# Reshaping a nanobody against an Achromobacter recombinase

The target, a recombinase from Achromobacter or possibly one domain of it: MKGKPRTAVERRFHDLLCSVVGCAACRFGHSVVTHHVSVHHMRGRTRPGVQFFVLPLCAGHHQKGTGASWMKSVHEDKAEFVTRYGTQEHLLRLCVMFVLARGHNVPDAALCAAGIDPQVAAAALAMRQEGEGGAS

The starting nanobody: QVQLVQSGGGLVQAGGSLRLSCAASVRLSSLRVIGWYRQAPGKQRELVADITSNGKTRYADSGKGRFTISRDNAKNTVYLQMNRLKPEDTAVYYCHALNHDGFDSTAWGQGTQVTVSS

Numbering runs sequentially along each chain, without an antibody scheme. All structures and changes in binding here were predicted by computer, and none was measured.

The site took in two neighbouring parts of the target. One was the helical stretch R27 to H30, with S31 in the adjoining loop. The other was a helical surface carrying E80, T83, R84 and Y85, which continued to H90 and L94 and was flanked by loop residues S69 and W70.

The nanobody's CDR1 and CDR2 gathered around target R84, which formed a salt bridge with binder D50. CDR3 reached target G29, H30, S31 and L94. The framework took part too, with binder Y37 on target H30, L47 on W70 and D61 on S69. Each mutant was built on the running best, initially this design, and compared with it.

## 1. R32E

The first swap was R to E at position 32 in CDR1, where the arginine lay against target T83, R84 and Y85. Once glutamate was in the sequence, predicted affinity was lower, and the swap was dropped.

The mutant had no reliable pose. An acid near target R84 looks attractive on paper, but glutamate is shorter than arginine and may have covered this surface less well.

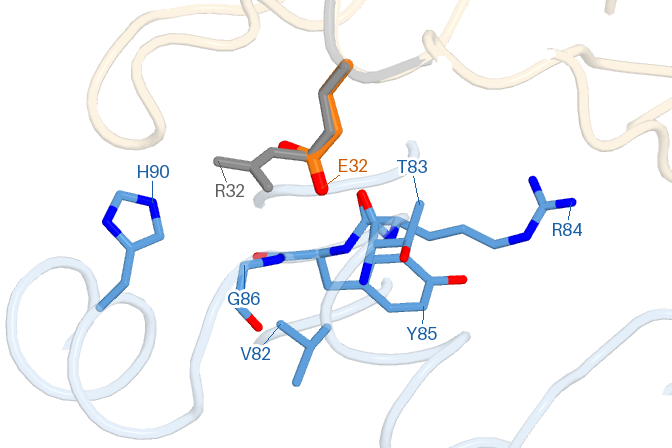
R32E laid onto the earlier pose near target T83, R84 and Y85, with the old side chain gray, the new one orange and target residues blue. Only one of the repeated predictions is pictured each time, with dashes for its possible hydrogen bonds; the text goes by what most predictions agree on, which may be fewer bonds.

## 2. V33Y and L98E

This mutant combined V to Y at position 33 in CDR1 with L to E at position 98 in CDR3. The valine rested on target R84, and the leucine on target G29. I'd call the pair a loser for predicted binding, and neither was kept.

No convincing complex emerged. Tyrosine might have crowded R84, or glutamate might have put a charge where a nonpolar contact was needed, but the two effects could not be separated.

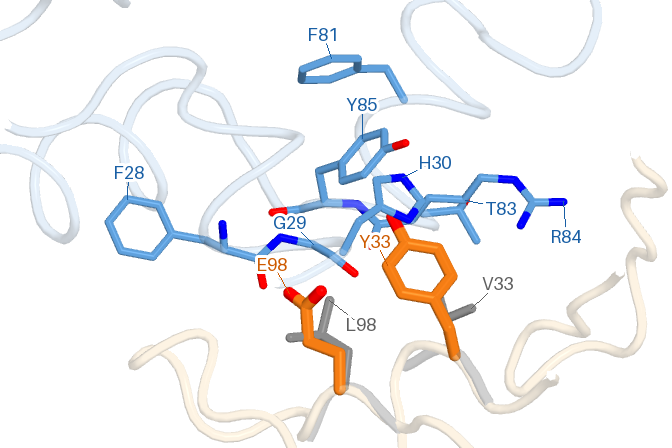
V33Y and L98E laid onto the earlier pose, with target F28, G29, H30, R84 and Y85.

## 3. T52S and L98F

Next came T to S at position 52 in CDR2, with L to F at position 98. The threonine sat against target T83 and R84, and the leucine against target G29. Modelled binding after these swaps was weaker, so the starting design stayed in place.

The docking was uncertain. Serine gives up a methyl group and phenylalanine adds a rigid ring, and either could have spoiled a close fit.

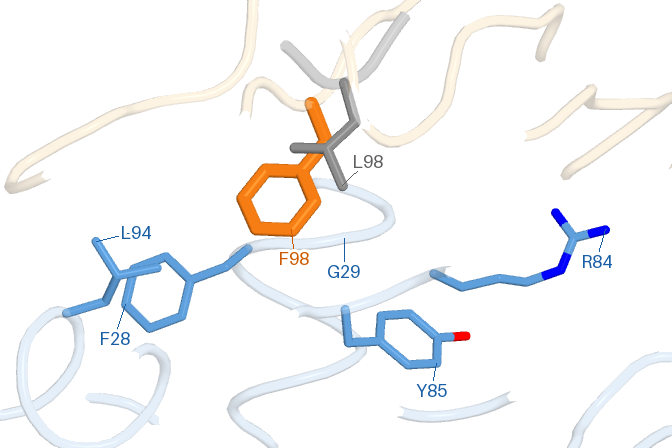
L98F with target F28, G29, R84, Y85 and L94.

## 4. T57A

Here the swap was T to A at position 57 in CDR2, whose threonine only grazed target R84. The predicted effect was that binding got neither stronger nor weaker, and threonine stayed.

Alanine made the same marginal contact, suggesting that the threonine side chain contributed little to the interface.

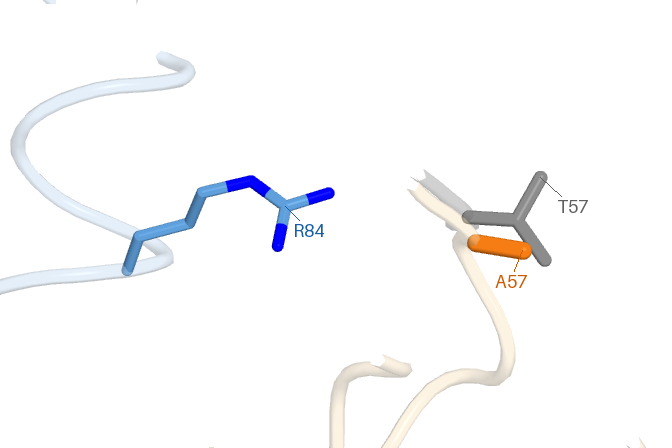
T57A beside target R84.

## 5. R32L

This mutant put R to L at position 32, replacing the arginine that lay along target T83, R84 and Y85. With leucine there, the binder's predicted engagement was impaired, and the swap was set aside.

Again the pose was unreliable. Since neither an acid nor a hydrophobe had substituted well, I suspect the position depended on arginine's reach or its guanidinium group.

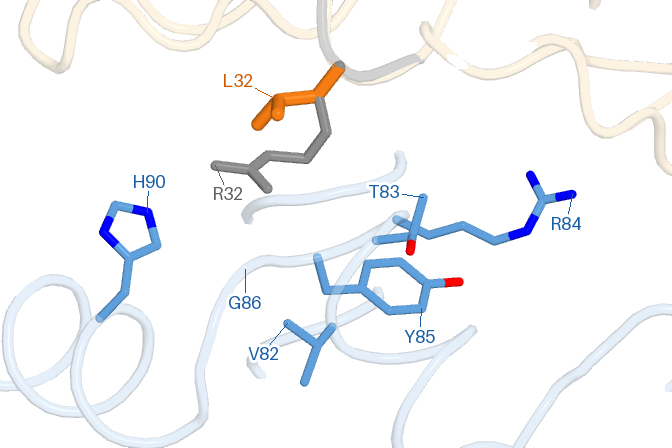
R32L laid onto the earlier pose near target T83, R84, Y85 and H90.

## 6. S53Y and D104N

Two swaps came together, S to Y at position 53 in CDR2 and D to N at position 104 in CDR3. The serine had no consistent target contact, and the aspartate brushed target F28 and L94. With both in the sequence, predicted affinity was higher, and this became the running best.

Binder Y53 now packed against target T83. Binder N104 settled among target F28, H90 and L94, hydrogen bonding to H90 and the F28 backbone, while binder F103 lost its packing on target L94 and M97. A neutral amide can donate hydrogen bonds and is easier to bury than a carboxylate, which plausibly suited this spot. The gain, though, could only be assigned to the pair.

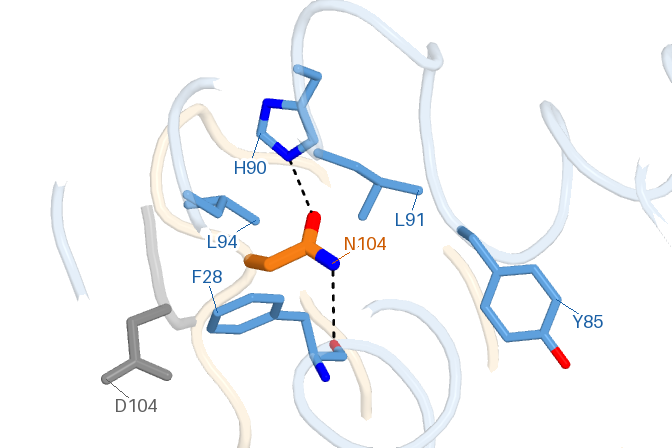
D104N with target F28, Y85, H90 and L94, the old binder laid onto the new pose.

## 7. R58Y

The swap was R to Y at position 58 in CDR2. This arginine packed against target W70 and R84 and hydrogen bonded to target Y85, although it brought its positive charge close to R84's. I'd call tyrosine a heavy loser for predicted binding, and arginine was retained.

The mutant could not be placed with confidence. Arginine's packing and hydrogen bonding probably outweighed any repulsion, perhaps helped by the negative charge of binder D50, also close to target R84.

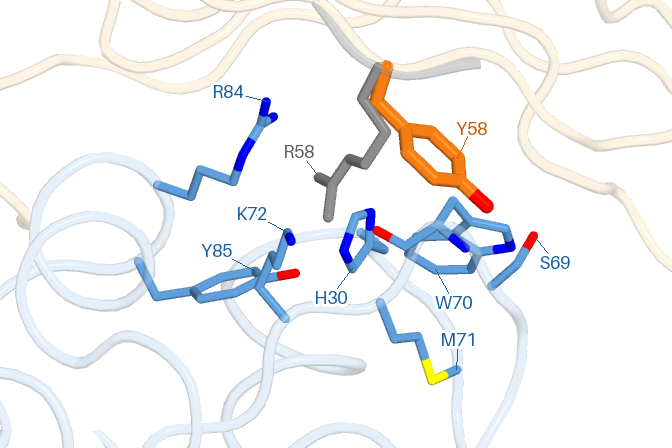
R58Y laid onto the earlier pose near target W70, R84 and Y85.

## 8. N104I

This mutant tested N to I at position 104. The asparagine touched target F28, H90 and L94, with hydrogen bonds to H90 and the F28 backbone. Computed binding after the swap was weaker, so N104 stayed.

Isoleucine made no lasting contact with the target. The binder also lost the packing of Y53 on target T83 and of L98 on target G29. Despite the hydrophobic neighbours, this position seemed to need a polar group to hold it in place.

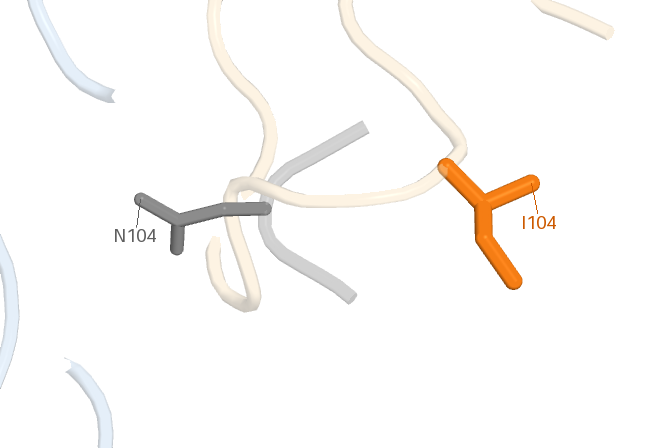
N104I, with the old binder laid onto the new pose.

## 9. T106S

The swap was T to S at position 106 in CDR3, where threonine just reached target S31. Its expected effect was to leave binding about the same, and it was not carried forward.

Serine formed a hydrogen bond to target S31. That apparently added little, perhaps because water satisfies a small hydroxyl nearly as well.

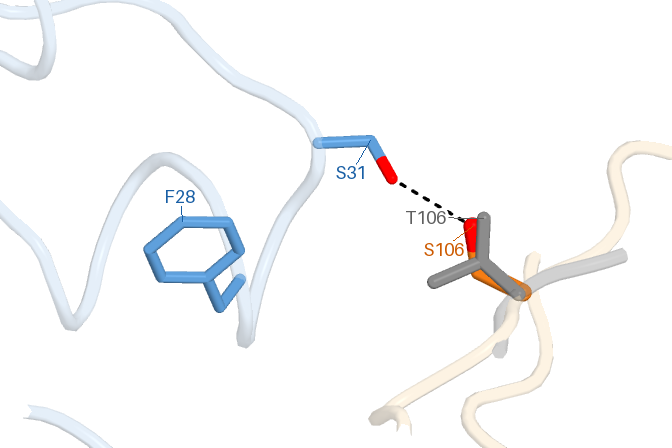
T106S beside target F28 and S31.

## 10. T106Q

Another mutant tried T to Q at position 106, again replacing the threonine that skimmed target S31. When the binder took on glutamine, its predicted engagement was enhanced, making this the running best.

Q106 hydrogen bonded to the backbone of target R27, F28 and S31, and also packed and hydrogen bonded against S31 itself. Its longer reach probably let the amide meet backbone groups at the helix end that threonine and serine could not. The gain came even though binder H96 lost its contacts with target H30 and S31, and binder R32 its packing on target T83.

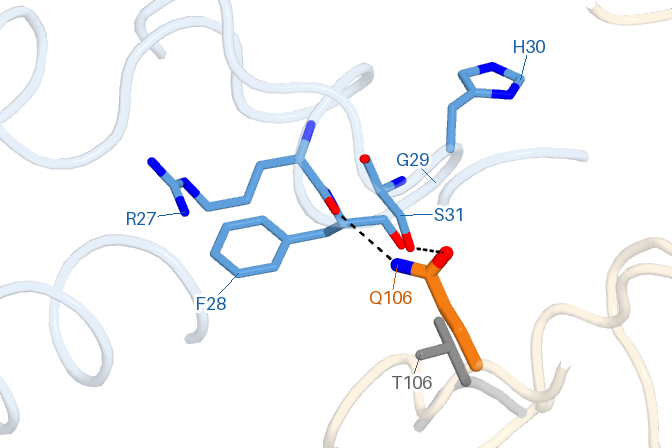
T106Q with target R27, F28, G29, H30 and S31.

## 11. L98W and Q106L

This mutant paired L to W at position 98 with Q to L at position 106. Binder L98 lay on target G29, and Q106 hydrogen bonded to target R27, F28 and S31. Once these swaps were in, predicted affinity was far lower, and both were discarded.

There was no dependable pose. Leucine's side chain cannot make glutamine's hydrogen bonds, and tryptophan may have been too bulky against G29. Every mutant replacing L98 had fared worse, but each carried another swap, so the case for keeping it was circumstantial.

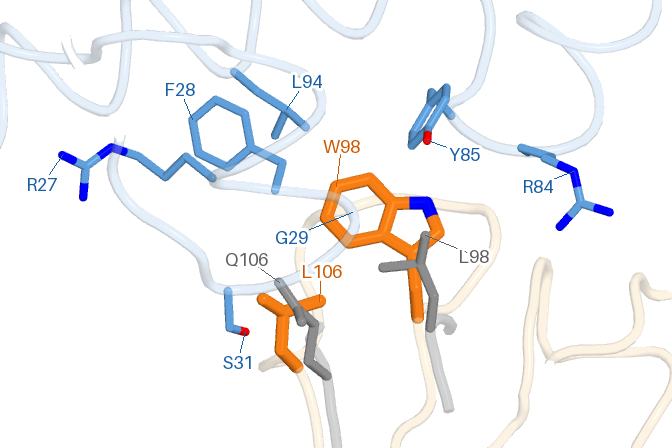
L98W and Q106L with target R27, F28, G29, S31 and Y85.

## 12. V33T

The swap was V to T at position 33, where valine packed on target R84. I'd call threonine a winner for predicted binding, and it joined the running best.

T33 touched R84 only lightly, so the contacts did not explain the gain. Threonine keeps valine's size and branching while adding a hydroxyl, which may have suited the charged surroundings.

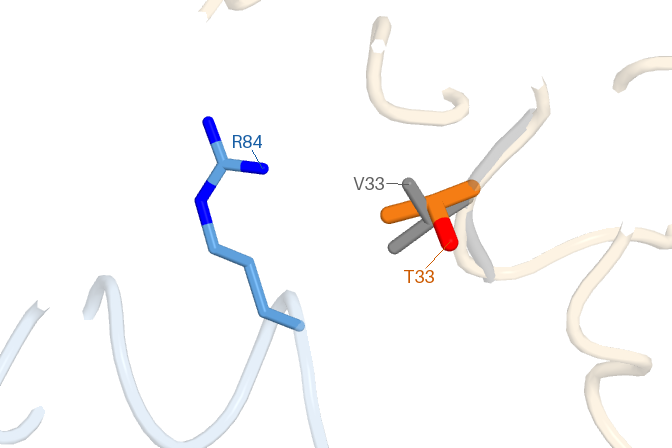
V33T beside target R84.

## 13. R32N and K56H

Here R to N at position 32 came with K to H at position 56 in CDR2. By now binder R32 packed on target Y85 and hydrogen bonded to target H90, while K56 lay against target E80 in a salt bridge. Predicted binding after the pair was much weaker, and neither was adopted.

No trustworthy pose was found. Asparagine lacks arginine's reach, and histidine, being short and mostly neutral, is a poor partner for E80. Either loss could have been responsible.

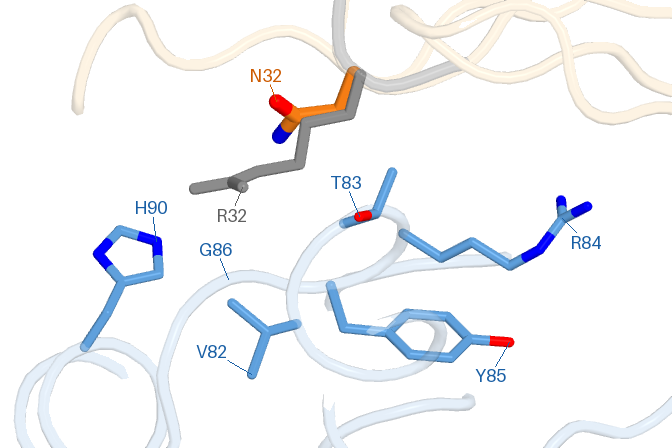
R32N laid onto the earlier pose near target R84, Y85 and H90.

## 14. F103I

This mutant carried F to I at position 103 in CDR3, whose ring now only grazed target H90 and L94. The predicted effect was weaker binding, so phenylalanine remained.

Isoleucine brushed the same residues, leaving no obvious explanation at the interface. The ring may have helped support the shape of CDR3.

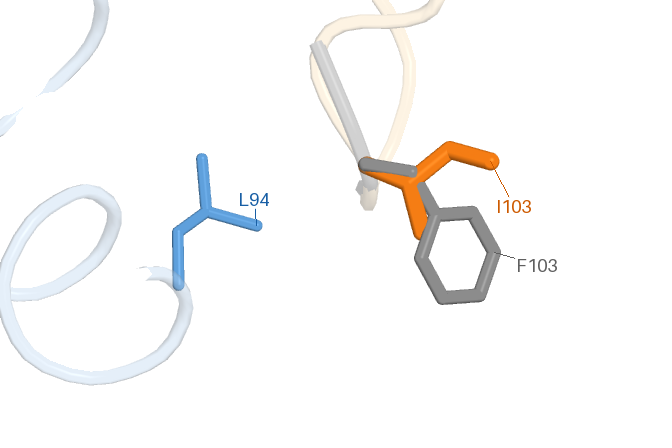
F103I beside target L94.

## 15. N104T

The swap was N to T at position 104. In the running best, the asparagine packed on target F28 and L94 and hydrogen bonded to H90 and the backbone of F28 and Y85. With threonine, the binder's modelled engagement was severely impaired, and the swap was rejected.

T104 kept the packing on F28 and the bond to H90, but lost L94 and the backbone bonds. The salt bridge from binder K56 to target E80 also disappeared. Taken with aspartate and isoleucine, this suggested that the site needed an amide able to span both stretches of backbone, and that polarity alone was not enough.

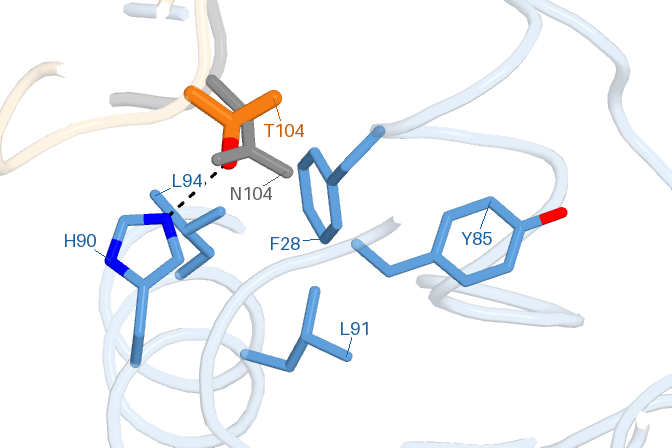
N104T with target F28, Y85, H90 and L94.

## 16. N99V and G102E

This mutant combined N to V at position 99 and G to E at position 102, both in CDR3. The asparagine had no regular target contact, and the glycine's backbone hydrogen bonded to target R93. Once both were in the sequence, predicted affinity was higher, and they were kept.

V99 still made no steady contact. E102 only brushed target H90 and L94, and the bond to R93 was gone, so the contacts did not account for the result. A stiffer loop or longer-range attraction to R93 was possible, but neither swap was tested alone.

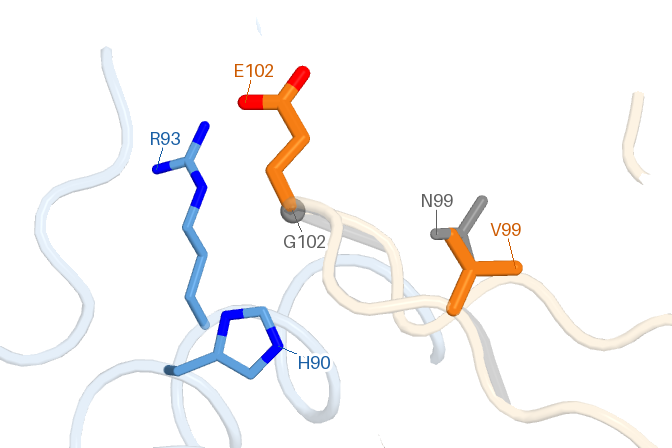
G102E and N99V with target H90 and R93.

## The overall best

The best design carried V33T, S53Y, N99V, G102E, D104N and T106Q. It was predicted to bind far better than the start, with a confidently modelled interface.

Its sequence: QVQLVQSGGGLVQAGGSLRLSCAASVRLSSLRTIGWYRQAPGKQRELVADITYNGKTRYADSGKGRFTISRDNAKNTVYLQMNRLKPEDTAVYYCHALVHDEFNSQAWGQGTQVTVSS

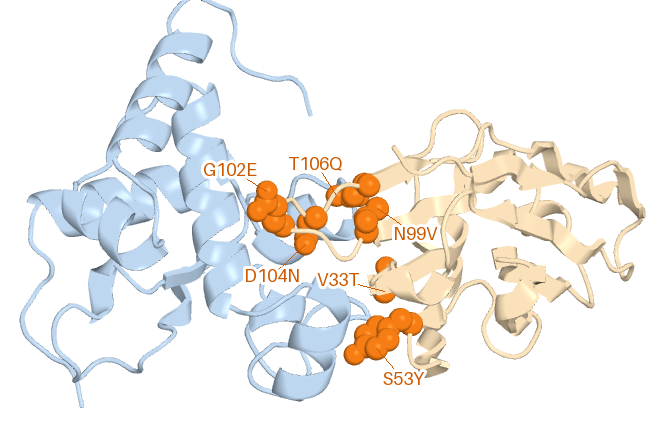
The final complex, with the target pale blue, the binder pale orange and the changed side chains as orange spheres.

## What this target wants

The predictions favor amides in CDR3 that reach the target's backbone. Binder N104 linked target F28, Y85 and H90, and Q106 engaged target R27, F28 and S31. Isoleucine or threonine at 104 was predicted to weaken binding, while a short hydroxyl at 106 offered less than glutamine.

Around target R84 and Y85, they favor long arginines at binder positions 32 and 58, despite the nearby like charge, and a small, polar threonine at 33. The best design also kept the salt bridges from binder D50 to target R84 and from K56 to E80, with T52 and Y53 against target T83 and L98 against G29. Its framework held target H30, W70 and S69 through Y37, L47 and D61. These further contacts were not tested singly, so the support for them is thinner.

The predictions argue against replacing either arginine, losing the amides or trading the ring at 103 for isoleucine. Less firmly, they discourage bulk at 33 and bulk or charge at 98.